Nanobody design against a Rhizobium histidine kinase

The target is a histidine kinase from Rhizobium, possibly a single domain of it: MQFSVEAAPMEPSEPAIAERRALIDHLRAVIANLAHGLAADGQLELVPLMLEINEVLRDLTDEISHADAAYSDEIIAGTVRLIRTSHALLDDEVIAQTIH

The starting nanobody, numbered sequentially rather than by an antibody scheme, was: QVQLVESGGGLVQAGGSLRLSCVVSGSLEGVDAIGWYRQAPGKQRELVAAIFFAGRPSYVDSVKGRFTISKDNAKKTVYLQMNSLKPEDTADYFCNLVRLGGGLESVWGQGTQVTVSS

Predicted starting complex, target first:
Amino acid sequence: MQFSVEAAPMEPSEPAIAERRALIDHLRAVIANLAHGLAADGQLELVPLMLEINEVLRDLTDEISHADAAYSDEIIAGTVRLIRTSHALLDDEVIAQTIH
Amino acid sequence: QVQLVESGGGLVQAGGSLRLSCVVSGSLEGVDAIGWYRQAPGKQRELVAAIFFAGRPSYVDSVKGRFTISKDNAKKTVYLQMNSLKPEDTADYFCNLVRLGGGLESVWGQGTQVTVSS
Repeated sequence: MQFSVEAAPMEPSEPAIAERRALIDHLRAVIANLAHGLAADGQLELVPLMLEINEVLRDLTDEISHADAAYSDEIIAGTVRLIRTSHALLDDEVIAQTIH
Repeated sequence: QVQLVESGGGLVQAGGSLRLSCVVSGSLEGVDAIGWYRQAPGKQRELVAAIFFAGRPSYVDSVKGRFTISKDNAKKTVYLQMNSLKPEDTADYFCNLVRLGGGLESVWGQGTQVTVSS
């Protein structure tokens, strides 16, 4: 059996777009959960920014085929920093409650 | 290490304009978010406008098309141009600067009052 005419080559930008969309969808879910957790703890400092960035990410998903890769990469990187900081704040609040 | 000082508030008639300034003592490099919040008496502080990550301004719906946030890195100043002011824009306006990375650095100014009369 010979290989069929292999599946049409994927455009390099189309697999990258699909990966970016999936990543952005994941980041939006993580941000929503962290914003909820921080708000429940009364740590409100980042919550307005997290909600606004969630809207930016939603718009980026809608525009992903037209978005500059450098722009989307900067938004993703900044969002990852926000997630790491938010997660650490939530973990520190648990530790502070335990220790006093 | 970083300090923020707001100015430019005042009394203005509805339909008028004001420009708020936030002077930053210290570097604007590595800032993840800088923005304007407002707090009316008896209400929670709410975001108005921010510049974050890629430098693209973002606005809450109630001010879109009326307010413009911008920054001047040489003057270490962030501005809020407020046009078509309404009485519901009456509040204390606060500048906020956020750095992320190993922990949260969040710095607030002392605020500047904006009063919009009918």

All structures and outcomes here are computer predictions of binding, and none was measured.

Round 1 combined Pro57Thr in the binder's CDR2 with Leu104Phe in CDR3. Pro57 had no steady target contact, while Leu104 lay against target Glu45 and Leu46. Predicted binding was sharply reduced, and the starting design remained the template. The variant could not be placed reliably on the target, and neither change could be blamed individually.

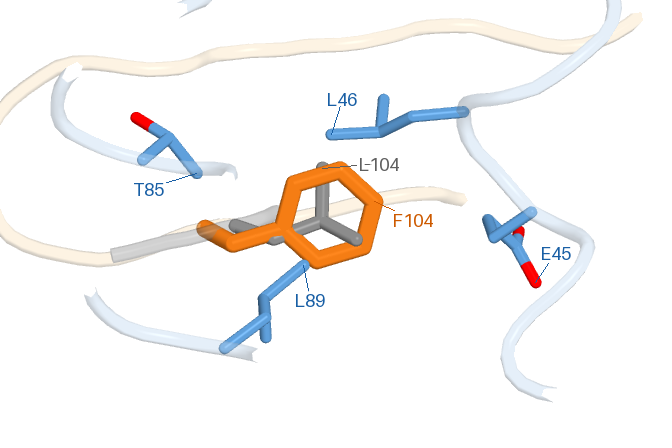
Leu104Phe overlaid on the earlier pose, with the old side chain gray, the new one orange, and target Glu45, Leu46, Thr85 and Leu89 blue. Only one of the repeated predictions is pictured each time, with dashes for its possible hydrogen bonds; the text goes by what most predictions agree on, which may be fewer bonds.

Round 2 tried Leu104Asn, replacing the same leucine beside target Glu45 and Leu46. It underperformed badly in silico and was dropped. No dependable pose emerged, perhaps because a small polar amide cannot cover a partly hydrophobic patch.

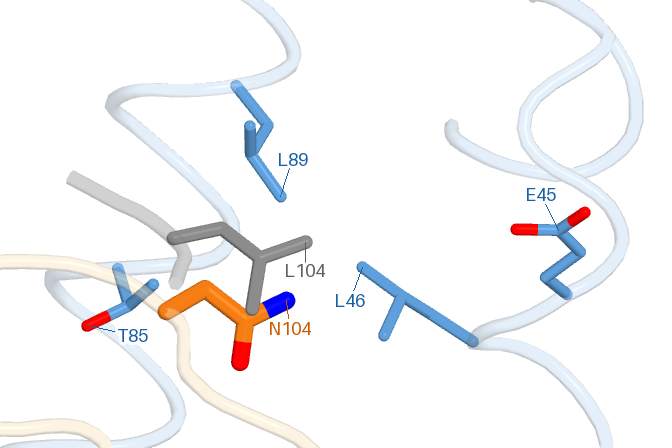
Leu104Asn with target Glu45, Leu46, Thr85 and Leu89.

Round 3 made Tyr59Lys in CDR2, where the tyrosine only grazed target Glu52. Predicted affinity decreased steeply, so the template stood. The binding position became uncertain, which the loss of so marginal a contact does not explain.

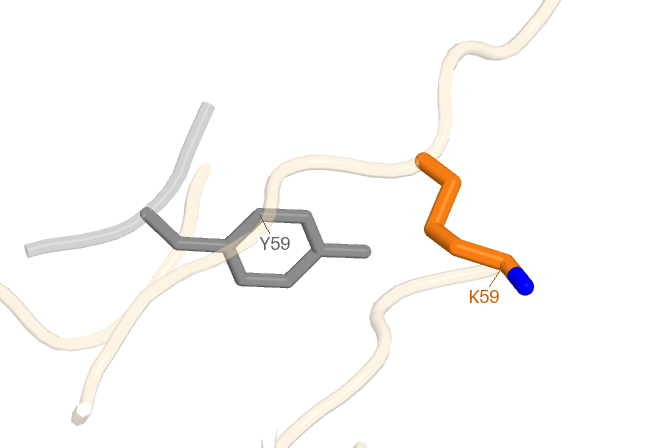
Tyr59Lys overlaid on the earlier pose, with no target residue close enough to draw.

Round 4 paired Arg56Leu in CDR2 with Leu104Phe. Arg56 had rested on target Tyr71 and hydrogen-bonded to it, and Leu104 had touched target Glu45 and Leu46. The modelled interface improved, and both changes entered the template. Leu56 reached target Val56, Leu60 and Ile75, while Phe104 kept its predecessor's partners. Binder Ala54 also met target Ile75, and binder Leu100 gained a backbone hydrogen bond to target Thr85. Leucine plausibly suited its aliphatic surroundings better than arginine, although the credit could not be divided between the changes.

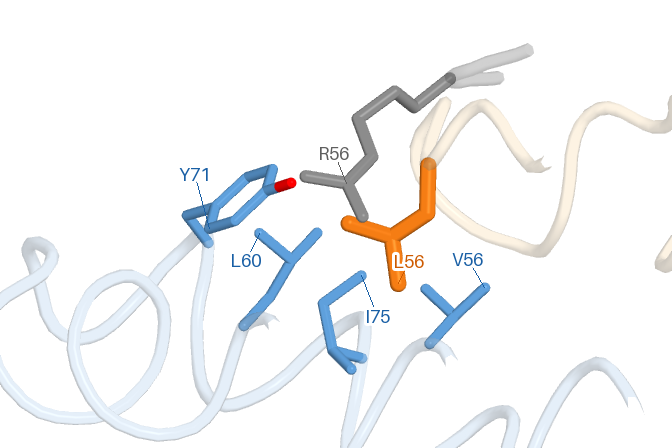
Arg56Leu with target Val56, Leu60, Tyr71 and Ile75.

Round 5 introduced Ala33Val in CDR1, where the alanine just brushed target Leu49. The change was predicted to stabilize the complex and was carried forward. Valine packed against that leucine, and the binder's framework Leu47 gained target Pro48 and Leu49. Fuller hydrophobic coverage may have outweighed two apparent costs: binder Phe52 left target Val56, and binder Asp61 approached the like-charged target Glu55.

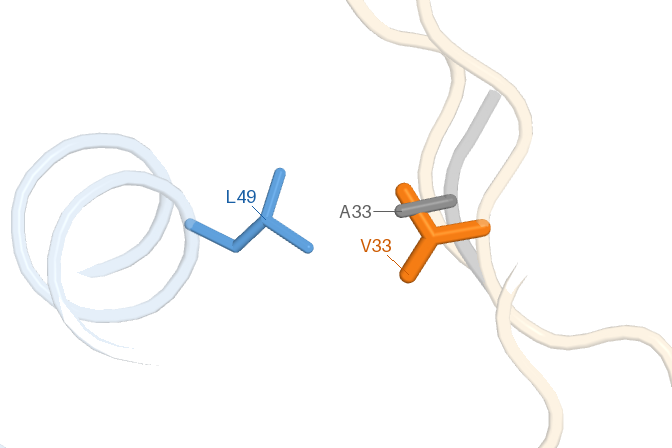
Ala33Val with target Leu49.

Round 6 tested Ser58Asn in CDR2. The serine sat against target Glu52 and hydrogen-bonded to it. The modelled interface deteriorated markedly, and serine was retained. Asparagine kept the hydrogen bond and touched target Val56, but binder Leu47 lost target Pro48 and Leu49. The larger side chain may have disturbed the neighboring packing.

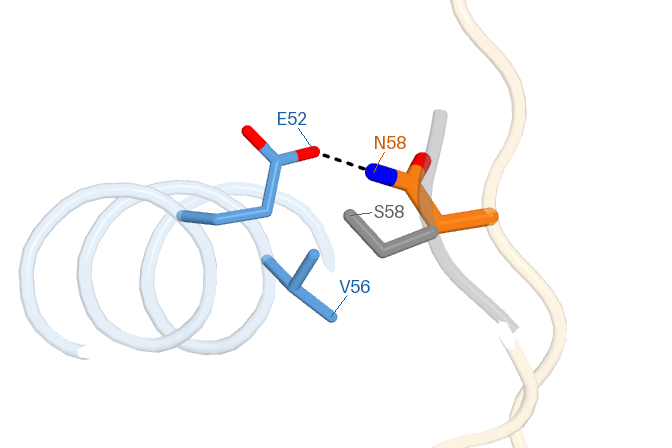
Ser58Asn with target Glu52 and Val56.

Round 7 made Phe53Leu in CDR2, where the ring lay across target Ile53, Ile75, Gly78 and Thr79. The variant greatly underperformed the template in silico and was set aside. Leucine reached the same residues, but binder Leu47 lost target Pro48 and Leu49, and binder Ala54 lost target Tyr71. A flat ring probably fills the space over the target's glycine better than a branched chain.

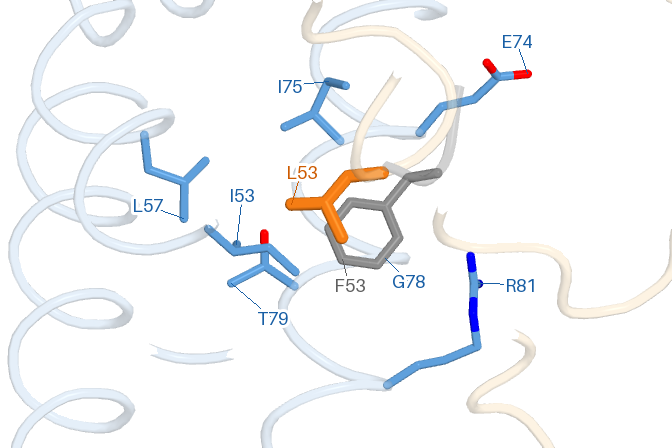
Phe53Leu with target Ile53, Ile75, Gly78 and Thr79.

Round 8 introduced Leu100Pro in CDR3, at a residue nestled against target Arg81, Leu82 and Thr85. Predicted affinity decreased substantially, and leucine stayed. Proline made only glancing contact with target Arg81 and Thr85, while binder Phe104 and Ser106 both lost target Glu45. Its short reach and constrained backbone likely cost local packing and altered the loop.

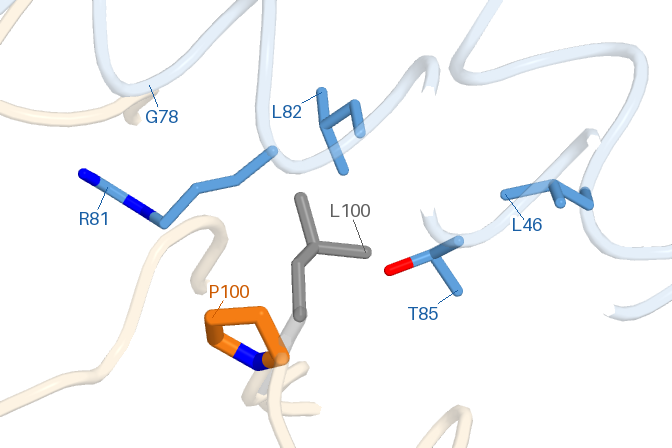
Leu100Pro with target Arg81, Leu82 and Thr85.

Round 9 tried Val98Met in CDR3, where valine lightly touched target Leu46 and Leu49. This was predicted to destabilize the complex severely and was not kept. Methionine packed against target Leu46, but the binder shifted and its Leu100 lost target Thr85. There was apparently too little room for a longer side chain.

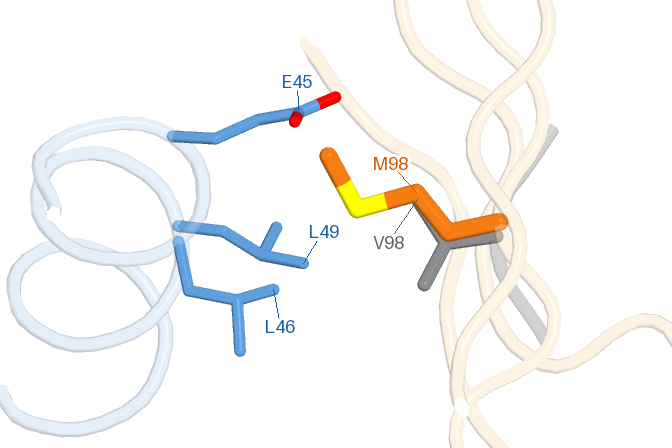
Val98Met with target Glu45, Leu46 and Leu49.

Round 10 made Leu56Asn, replacing the binder leucine that now rested on target Val56 and Ile75. Predicted binding was heavily reduced, leaving the template as it was. No reliable pose was found, consistent with a polar amide being a poor match for these hydrophobic neighbors.

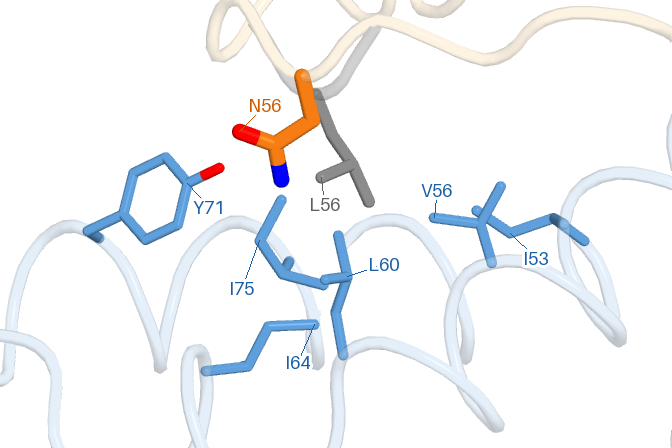
Leu56Asn overlaid on the earlier pose, with target Val56, Leu60, Tyr71 and Ile75.

Round 11 tested Leu56Phe at the same contact with target Val56 and Ile75. It underperformed in silico, though less severely than asparagine, and leucine was retained. The ring kept target Ile75 but exchanged target Val56 for Tyr71. Shape therefore seemed to matter here alongside hydrophobicity.

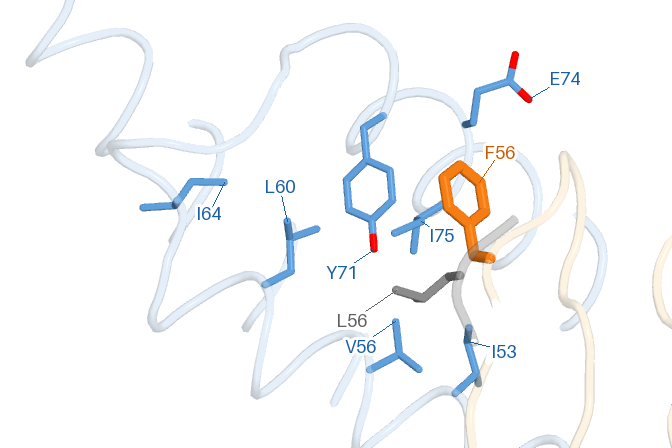
Leu56Phe with target Val56, Tyr71 and Ile75.

Round 12 combined Asp32Glu in CDR1 with Ser58Gln. Asp32 formed a salt bridge with target Arg81, and Ser58 hydrogen-bonded to target Glu52. The modelled interface deteriorated greatly, and both changes were discarded. Glu32 preserved the salt bridge, whereas Gln58 gave up the hydrogen bond and lay against target Val56. Binder Leu47 again lost target Pro48 and Leu49. The resemblance to Ser58Asn pointed toward position 58, without clearing Asp32Glu.

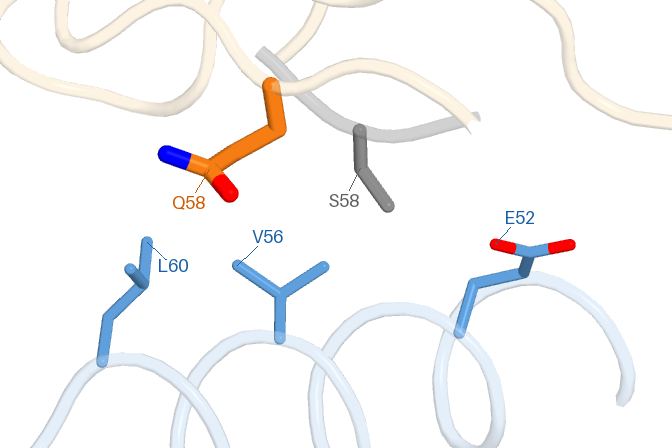
Ser58Gln with target Glu52, Val56 and Leu60.

Round 13 made Phe52Tyr in CDR2, where the ring contacted target Leu49, Glu52 and Ile53. Predicted affinity decreased sharply, so phenylalanine stayed. The variant had no trustworthy placement. The added hydroxyl may have been hard to accommodate against a largely nonpolar surface.

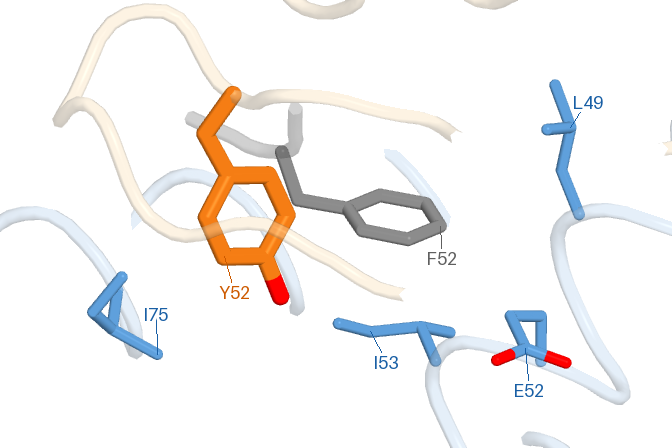
Phe52Tyr overlaid on the earlier pose, with target Leu49, Glu52, Ile53 and Ile75.

Round 14 paired Phe53Gly with Ala54Ile in CDR2. Phe53 covered target Ile53, Ile75, Gly78 and Thr79, and Ala54 touched target Tyr71 and Glu74. The pair was predicted to destabilize the complex strongly and was rejected. Glycine made no steady contact, and isoleucine merely kept alanine's partners. Binder Phe52 moved from target Leu49 toward Gly78, and binder Leu47 lost target Pro48 and Leu49. Removing the ring was the likelier cause, given round 7, but Ala54Ile was never tested alone.

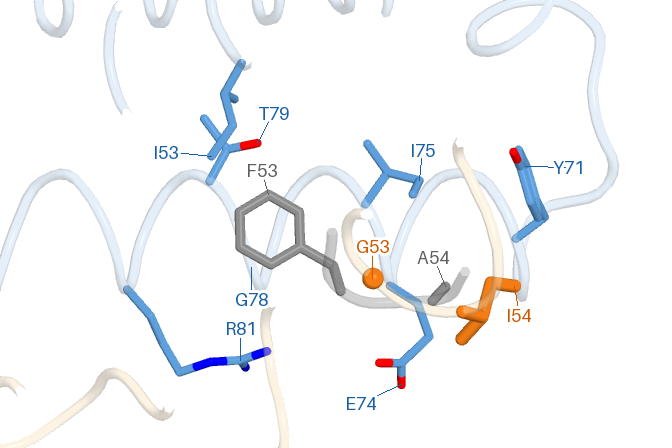
Phe53Gly and Ala54Ile with target Ile53, Tyr71, Glu74, Ile75, Gly78 and Thr79.

Round 15 combined Ser58Asp with Phe104His. The serine hydrogen-bonded to target Glu52, and the phenylalanine lay against target Glu45, Leu46 and Thr85. Predicted binding was much reduced, and neither change was kept. Asp58 put a negative charge beside target Glu52, and binder Leu47 once more lost target Pro48 and Leu49. His104 hydrogen-bonded to target Glu45 but let go of Leu46 and Thr85. Charge repulsion and lost hydrophobic packing could each have contributed.

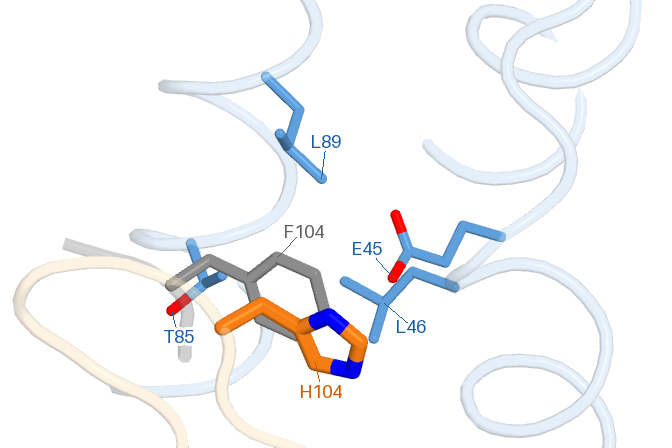
Phe104His with target Glu45, Leu46, Thr85 and Leu89.

Round 16 tried Phe104Asn, again replacing the ring beside target Glu45, Leu46 and Thr85. The modelled interface deteriorated, and the template was retained. Asparagine held no steady target contact, supporting the inference that this position needs hydrophobic bulk.

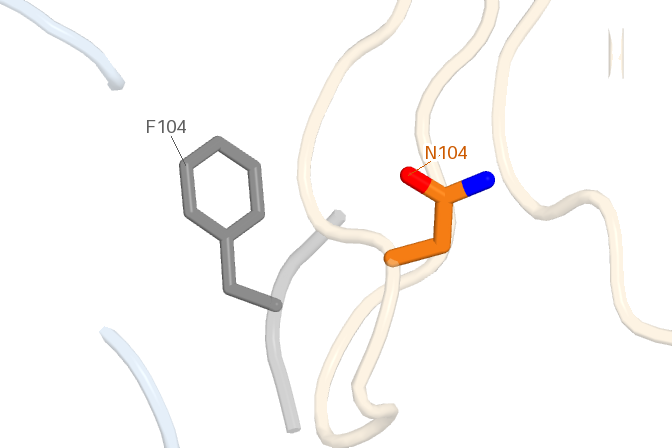
Phe104Asn, with the old binder overlaid on the new pose and no target residue close enough to draw.

Round 17 tested Pro57Thr alone, at a binder position that still had no steady target contact. It outperformed the template in silico and was adopted. Threonine only skimmed target Val56. Binder Phe52 regained that valine while losing target Leu49 and Glu52, and binder Ser58 lost its packing against Glu52 but kept the hydrogen bond. These contacts do not explain the gain, though removing proline may have let CDR2 settle differently. Both changes from round 1 were now in the template, suggesting that their effects depended on the surrounding sequence.

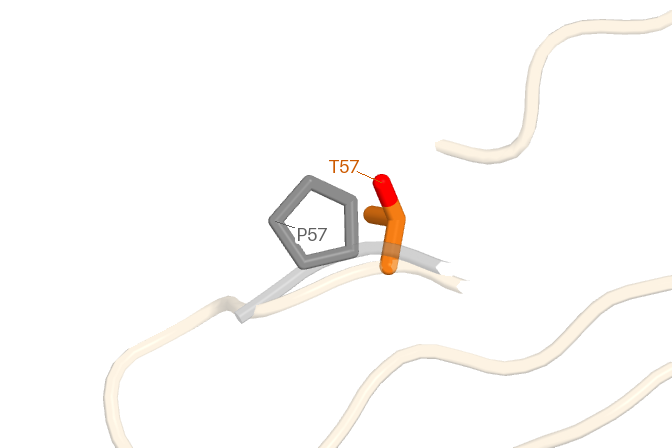
Pro57Thr, with no target residue close enough to draw.

Round 18 made the reversion Val33Ala, where the binder's valine packed against target Leu49. Predicted binding was essentially unchanged, and valine stayed. Alanine maintained the contact, so the advantage valine showed in round 5 seemed to matter little in this template.

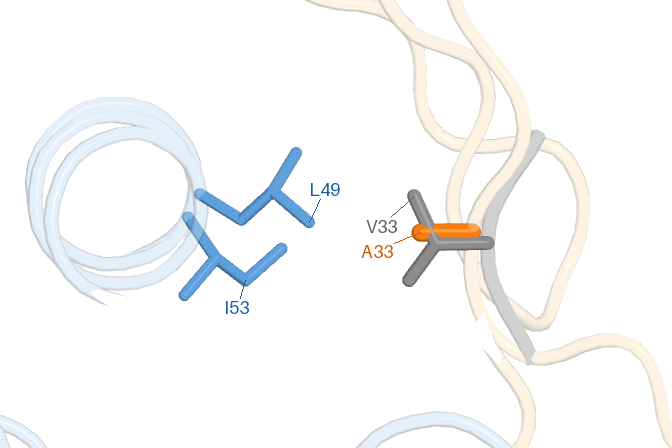
Val33Ala with target Leu49 and Ile53.

The best design was the round 17 template, carrying Ala33Val, Arg56Leu, Pro57Thr and Leu104Phe. It far outperformed the start in silico, and its interface was predicted with confidence: QVQLVESGGGLVQAGGSLRLSCVVSGSLEGVDVIGWYRQAPGKQRELVAAIFFAGLTSYVDSVKGRFTISKDNAKKTVYLQMNSLKPEDTADYFCNLVRLGGGFESVWGQGTQVTVSS

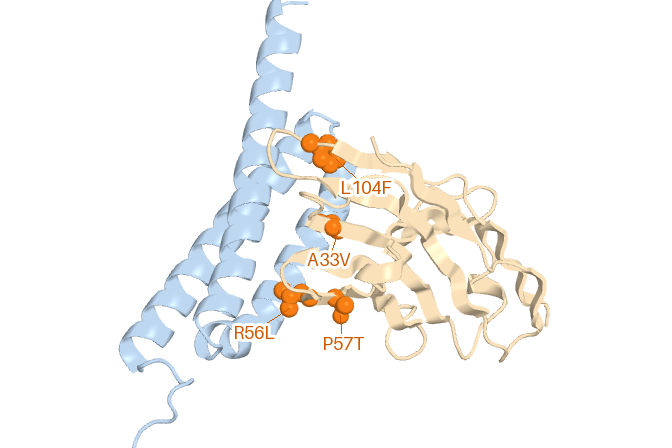
The whole final complex, with the target pale blue, the binder pale orange and the side chains that differ from the start as orange spheres.

The predictions favor a binder that covers this target's helical face with closely fitted hydrophobic side chains. In CDR2, they favor Phe52 against target Ile53 and Val56, Phe53 across target Ile53, Ile75, Gly78 and Thr79, and Leu56 against target Val56 and Ile75. In CDR3, they favor Leu100 against target Arg81, Leu82 and Thr85, and a large hydrophobe such as Phe104 over target Glu45, Leu46, Thr85 and Leu89. Either valine or alanine at binder position 33 served target Leu49, with binder Leu47 packing nearby.

Among polar contacts, the predictions favor a small serine at binder position 58 bonding to target Glu52. The best model also kept binder Asp32 paired with target Arg81, and binder Ser106 and Trp108 bonded to target Glu45, although their contributions were never isolated. Threonine at binder position 57 was preferred once the other changes were in place.

On the binder, the predictions argue against small polar residues at 56 and 104, extra bulk at 58 and 98, a hydroxyl on the ring at 52, losing the ring at 53, lysine at 59 and proline at 100. Keeping a hydrogen bond or adding a contact did not rescue a modelled design when the surrounding packing suffered.